Student: The target is the molybdopterin synthase catalytic subunit, and the site sets an exposed strand edge beside a helix bearing both greasy and charged side chains. How does a small protein satisfy backbone hydrogen bonds, cover nonpolar surface and accommodate those charges all at once?

The target sequence: MVPPKVRLQREACDPAELAAALGGPEVGAVVTFTGTVKGVTEAGVVERIKFSADEPAALAQMETLRSEACERFAIHDAALVHRVGLLEAGELIVVCCAAAAHRADAFSACEWLIDTLKQRVPIWKQEHAPDGTRWVAPQHEVNCGANG

The starting binder, a 69-residue minibinder: MKLVSEARIKEFDEDLSRMIRLLKKDPDVRQVQFHLRRPETGKSSRFILERNDDDDDWSFYEVDDDDDQ

Tutor: The binder lays its first strand along the target's edge and its first helix against the target's helix. Every structure and every verdict on binding here comes from computation, not from experiment. Each design is compared with the working design, the best so far, which changes only when a design scores above it.

Student: What does R37V do, in the binder's first strand?

Tutor: It scores level with the start, so R37 stays. Both residues form a backbone hydrogen bond with the target's G28. Valine also rests against that glycine, with no apparent benefit.

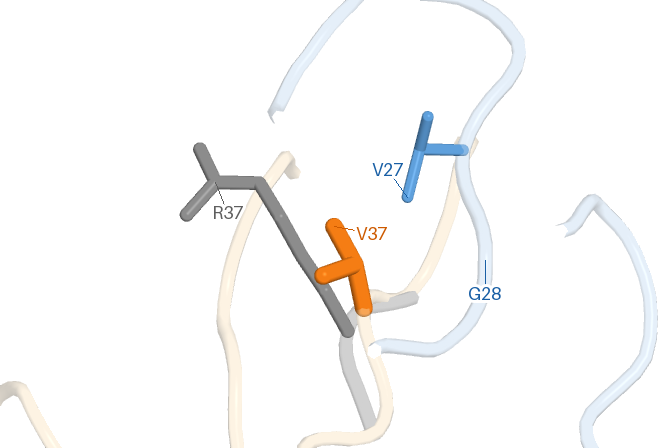
R37V beside target V27 and G28, with the old side chain gray, the new one orange and target residues blue. Only one of the repeated predictions is pictured each time, with dashes for its possible hydrogen bonds; only those that persist from model to model count as bonds in the text.

Student: And D15N, in the binder's first helix?

Tutor: Predicted affinity is lower. D15 lies against the target's R103 and forms a salt bridge with it, while the asparagine variant cannot be placed reliably on the target. Asparagine keeps the size but drops the charge, which suggests that the charge helps hold the helix in position.

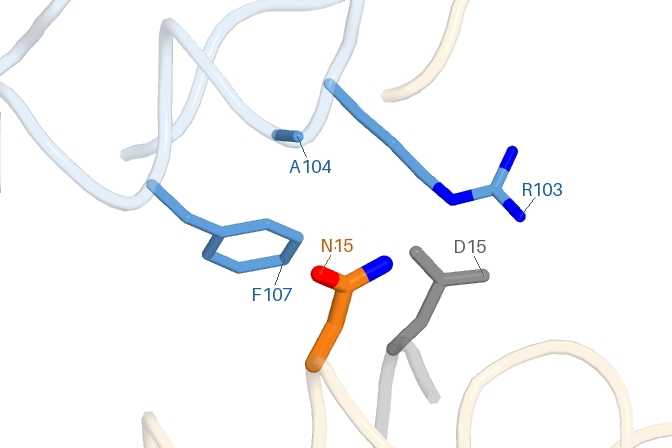
D15N with target R103, A104 and F107.

Student: How about L22M+H35L+V63E?

Tutor: Together they leave the score about where it is, and none is kept. Methionine at binder position 22 still touches the target's E111 but exchanges F107 for F33. Leucine at 35 preserves the backbone bond to target V30, and position 63 makes no lasting contact either way. Opposing effects could be hidden in the combination.

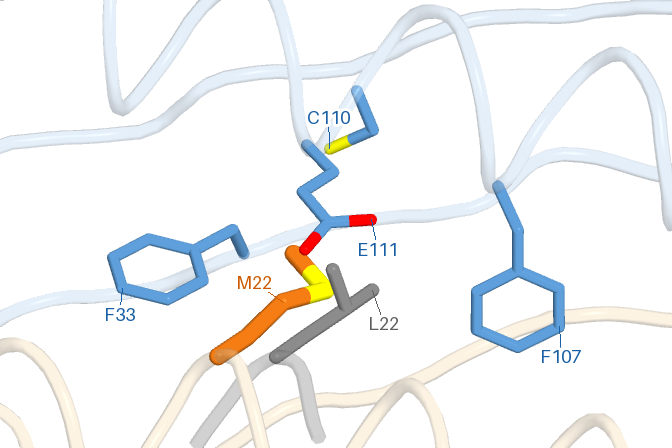
L22M with target F33, F107, C110 and E111.

Student: What happens with K25E+Q31M+F34D?

Tutor: That scores far below the working design, and its placement becomes uncertain. Originally, binder K25 forms salt bridges with the target's E111 and D115, Q31 bonds to the backbone of T34, and F34 lies against R103 and F107. Glutamate would face like charges, and aspartate would put a charge where a ring covers nonpolar surface. Either could be costly, but the substitutions cannot be judged separately.

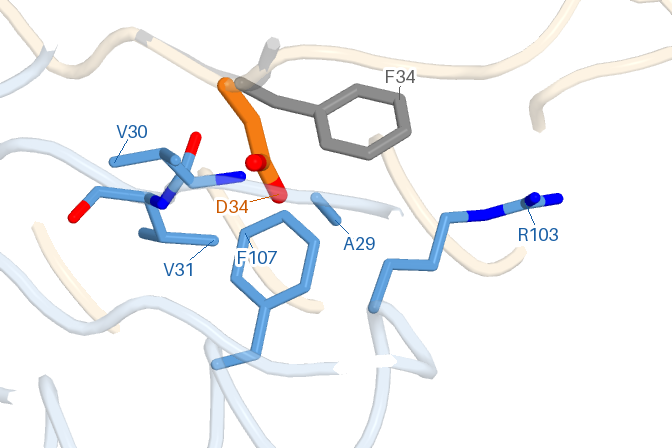
F34D, laid onto the earlier design's pose, with target A29, V30, V31, R103 and F107.

Student: What about L22F, in the binder's helix?

Tutor: Predicted affinity is essentially unchanged, so leucine stays. Leucine touches the target's F107 and E111, whereas the ring reaches F33, E111, I114 and D115. Contact with F107 goes, as does the salt bridge from binder K25 to E111, so gains and losses may cancel.

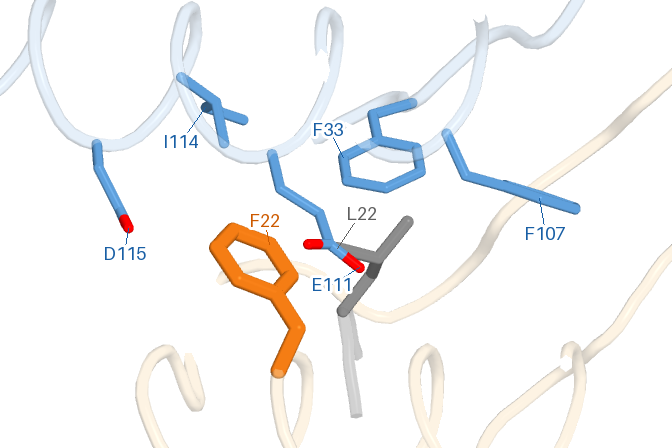
L22F with target F33, F107, E111, I114 and D115.

Student: How does H35K fare, in the binder's first strand?

Tutor: It scores above the start and becomes the working design. Histidine and lysine make the same backbone hydrogen bond to the target's V30, and no new interaction appears. The contacts do not explain this gain.

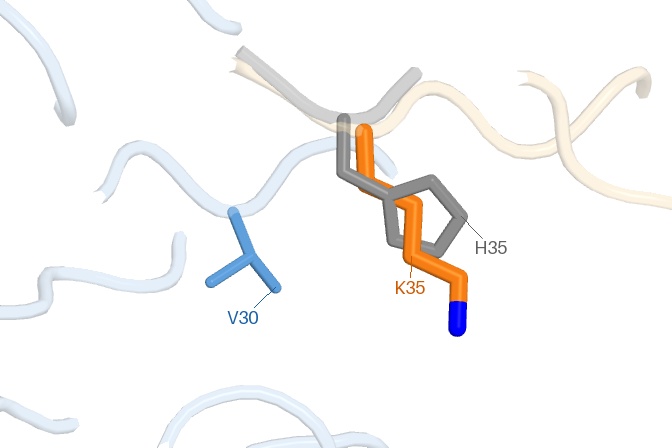
H35K beside target V30.

Student: And V29G, in the loop leading into that strand?

Tutor: Predicted affinity is higher, and G29 joins K35 in the working design. Valine sits against the target's F33, while glycine only grazes F33, T34 and G35. Binder L23 and D26 now reach F33, although binder F34 loses target V31 and binder R51 comes near the like-charged K38. Glycine allows backbone angles that valine resists, so it may let the loop settle more comfortably.

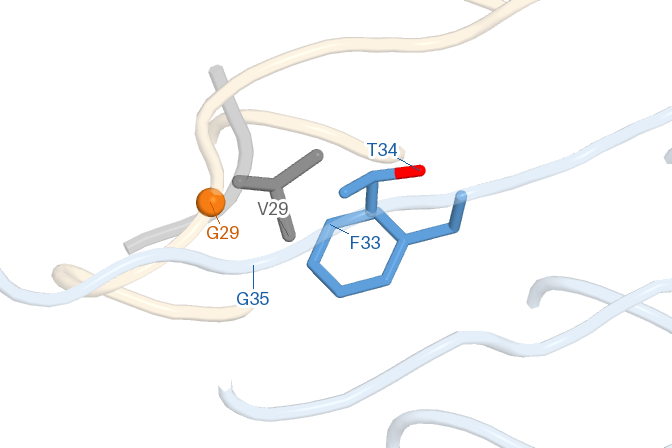
V29G with target F33, T34 and G35.

Student: What comes of D28E+R37V+L49A?

Tutor: This scores above the working design, and all three substitutions carry forward. Like aspartate, binder E28 bonds to the backbone of the target's T36, touches I93 and forms a salt bridge with K125, though it also approaches the acidic E127. V37 gives up arginine's hydrogen bonds to the backbone of target P25 and V27, keeping the bond to G28 and resting against it. Binder position 49 stays off the interface, and L23 and D26 leave target F33. Nothing here clearly accounts for the gain.

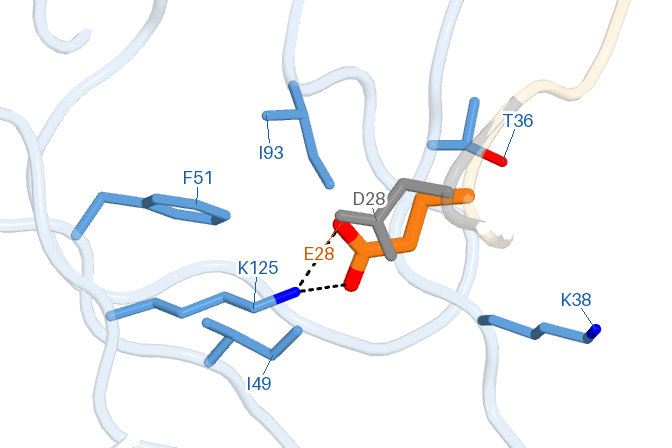
D28E with target T36, K38, I49, F51, I93 and K125.

Student: What if position 37 goes back, with V37R?

Tutor: The score holds steady, and V37 remains. Arginine recovers its hydrogen bonds to the target's P25 and V27 and keeps the contacts with G28. Since this exchange is neutral in both directions, the preceding gain probably comes from D28E, L49A or both.

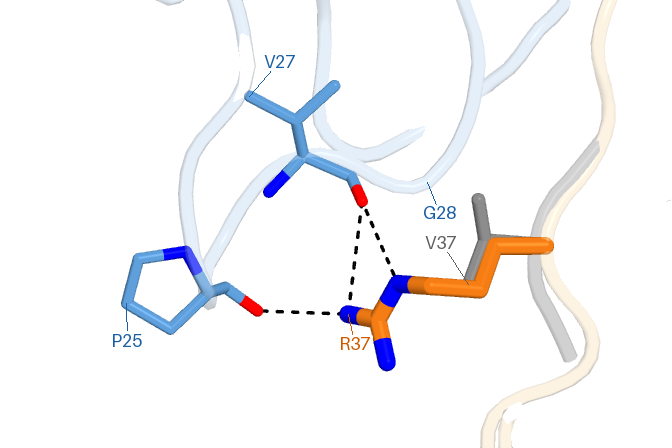
V37R with target P25, V27 and G28.

Student: How about M19V, in the binder's helix?

Tutor: Predicted affinity is much lower. Valine still touches the target's F107, as methionine does, but binder F34 loses contact with R103. A long, flexible methionine may fill the space between binder helix, binder strand and target in a way that valine cannot. Valine's branching near the backbone also suits helices poorly.

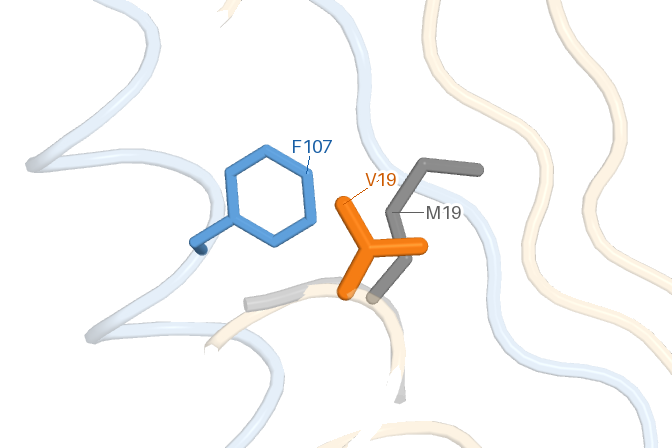
M19V against target F107.

Student: And Q33T, in the middle of the binder's first strand?

Tutor: It scores on a par with the working design and is not adopted. Threonine keeps glutamine's backbone pairing with the target's T32, and binder Q31 gains a hydrogen bond involving the backbone at target T34. Pairing uses main-chain atoms, which likely explains why either side chain serves.

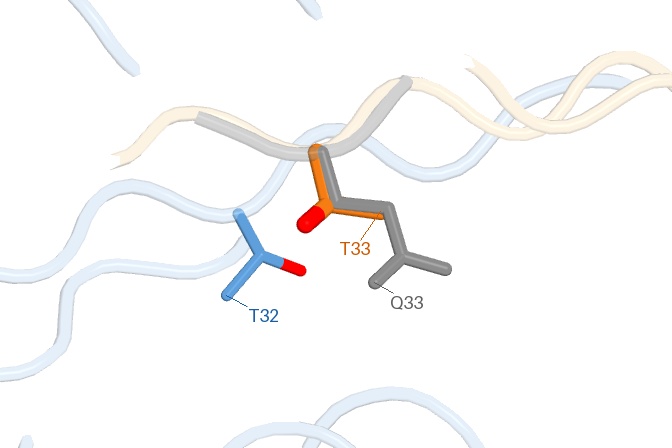
Q33T beside target T32.

Student: What does the charge reversal R21E do in the binder's helix?

Tutor: Predicted affinity hardly moves, so R21 stays. Arginine forms a salt bridge with the target's E111, and glutamate makes no lasting contact. Binder R18, however, leaves target R103 and A104 and takes up a bridge to E111, which may compensate.

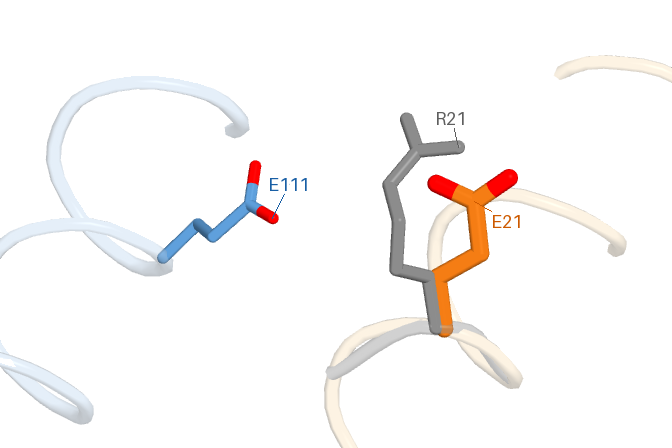
R21E near target E111.

Student: What about K35R?

Tutor: The two score alike, and lysine is retained. Arginine keeps both the positive charge and the backbone bond to the target's V30. That fits a preference for a long basic residue here, without showing why there would be one.

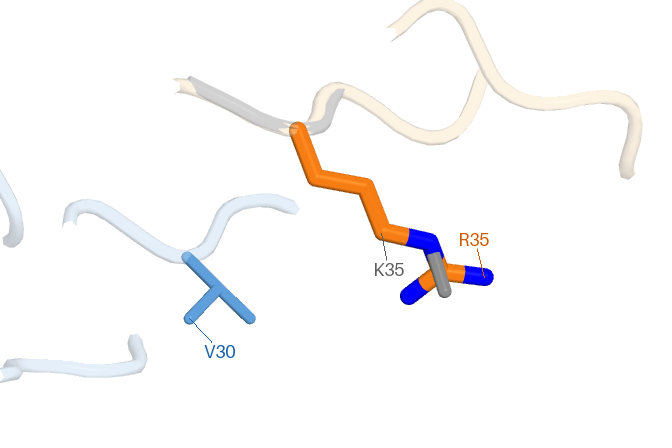
K35R beside target V30.

Student: And Q31Y, on the same binder strand?

Tutor: It makes no real difference to the score and is set aside. Tyrosine preserves glutamine's backbone bond with the target's T34 and also leans against that residue. The added contact seems to be worth little.

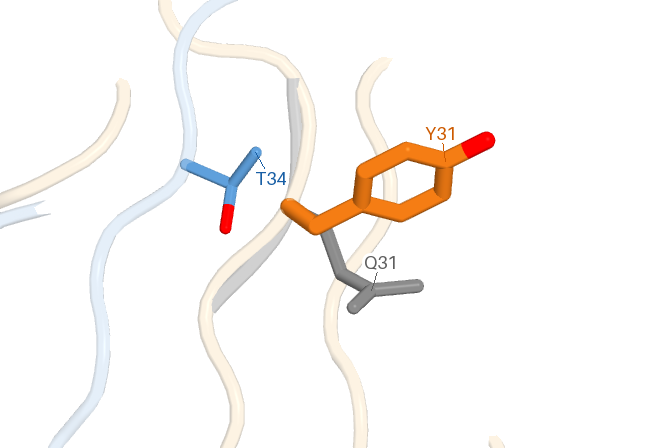
Q31Y beside target T34.

Student: How does R18E fare, in the binder's helix?

Tutor: It scores far below the working design. R18 lies against the target's A104 and F107, despite being near the like-charged R103. Glutamate might look like a better partner for R103, yet it makes no lasting contact. Binder L22 also loses F107 and C110, and R21 no longer rests on E111, while E28 gains a salt bridge to target K118. Arginine's long chain probably helps seat the helix, outweighing the repulsion.

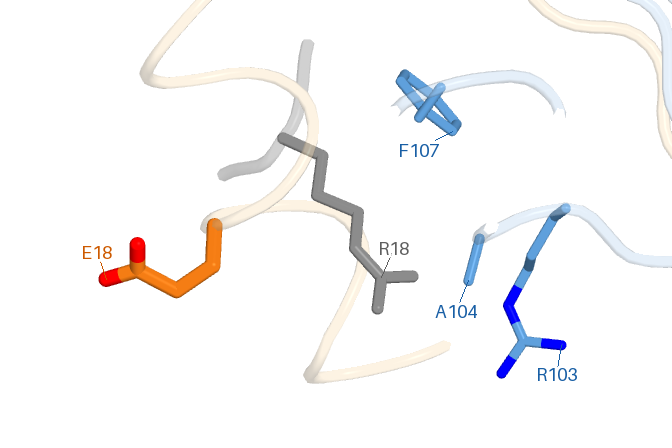
R18E with target R103, A104 and F107.

Student: What happens with D26P+E28Y+F34Y?

Tutor: Predicted affinity is far lower. Proline still touches the target's K118, but Y28 exchanges the T36 backbone bond, the I93 contact and the K125 salt bridge for contact with K38. Y34 keeps R103 and F107 and adds target V31. Binder K25 also loses its backbone hydrogen bond with K118, and V37 its snug fit against G28. The losses at 28 are a plausible cause, though a stiffer loop or a buried hydroxyl could matter too.

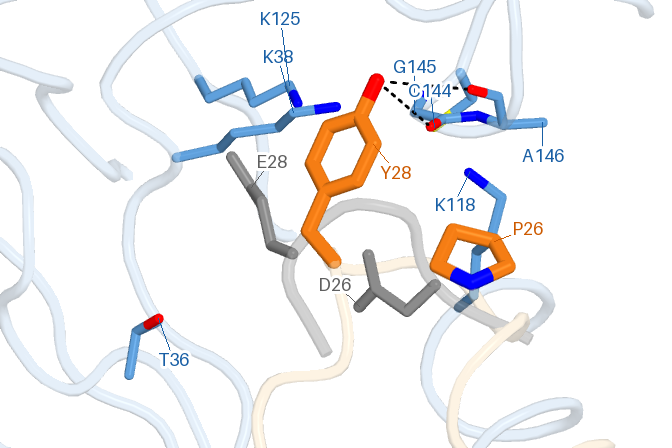
E28Y and D26P with target T36, K38, K118, K125, C144, G145 and A146.

Student: And D26N alone, in that binder loop?

Tutor: It scores about even with the working design, so D26 stays. Aspartate rests against the target's K118, while asparagine hydrogen-bonds to it and touches F33. Binder E28 gains a salt bridge to K118, and L22 loses target F107, C110 and I114. The charge at 26 appears dispensable, perhaps because E28 can step in.

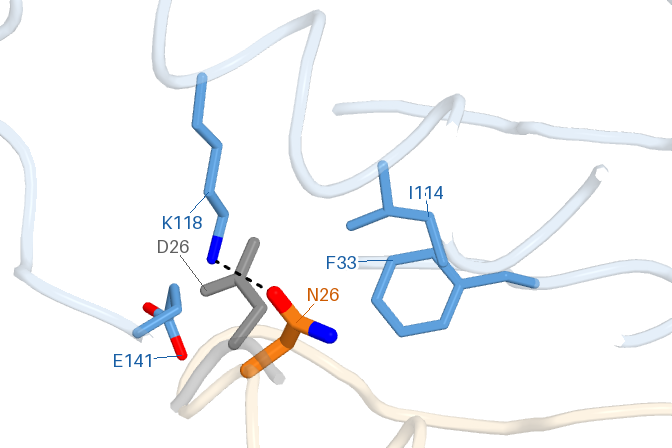
D26N with target F33, I114, K118 and E141.

Student: What does R21Y do?

Tutor: Predicted affinity is much the same, and the substitution is not kept. Tyrosine stays against the target's E111, replacing the salt bridge with a hydrogen bond. Binder D26 gains target F33, while R18 moves away from R103 and A104. As with glutamate, position 21 seems not to need a positive charge.

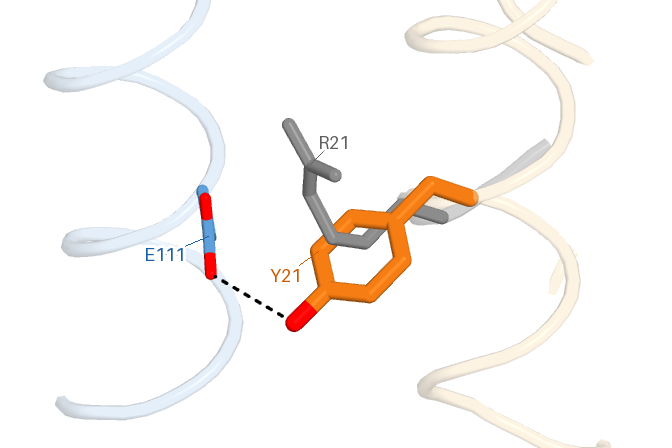
R21Y against target E111.

Student: Which design is the best overall?

Tutor: The one carrying D28E+V29G+H35K+R37V+L49A. It scores far above the start, and its interface is predicted with confidence.

Its sequence: MKLVSEARIKEFDEDLSRMIRLLKKDPEGRQVQFKLVRPETGKSSRFIAERNDDDDDWSFYEVDDDDDQ

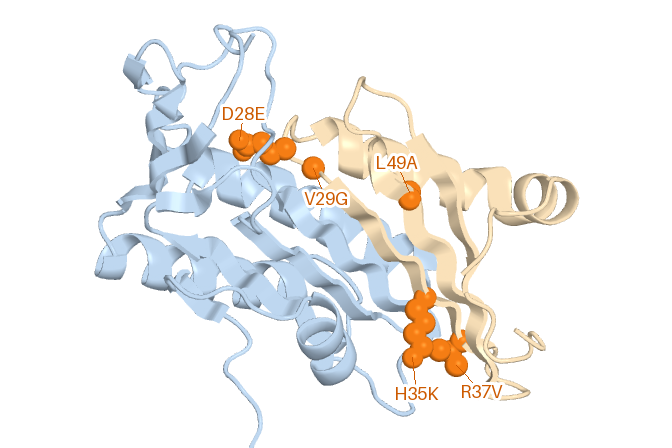
The whole final complex, target pale blue and binder pale orange, with side chains that differ from the start as orange spheres.

Student: So what does this target want from a binder?

Tutor: The predictions favor a strand that pairs, backbone to backbone, with the target's edge from G28 to T36. Binder positions 31, 33 and 37 tolerate different side chains, while 35 does better with lysine or arginine than with histidine. In the preceding loop, glycine is preferred to valine at 29, and the best design has an acid at 28 facing target K125.

Around the target's F107, they favor long or bulky side chains, with M19, the chain of R18, L22 and F34 covering that ring. Position 22 also accepts phenylalanine. Matching charges flank this patch: binder D15 faces target R103, and K25 faces E111 and D115. The evidence is firmest for D15, R18 and M19, since K25, F34 and the acid at 28 are replaced only in combinations.

The predictions argue against neutralizing D15, shortening M19 to valine or making R18 acidic, and they warrant caution about losing the charges at 25 and 28 or adding polarity at 34. Extra contacts at the margins bring little predicted affinity, so the helix's fit over F107 and the strand pairing come first.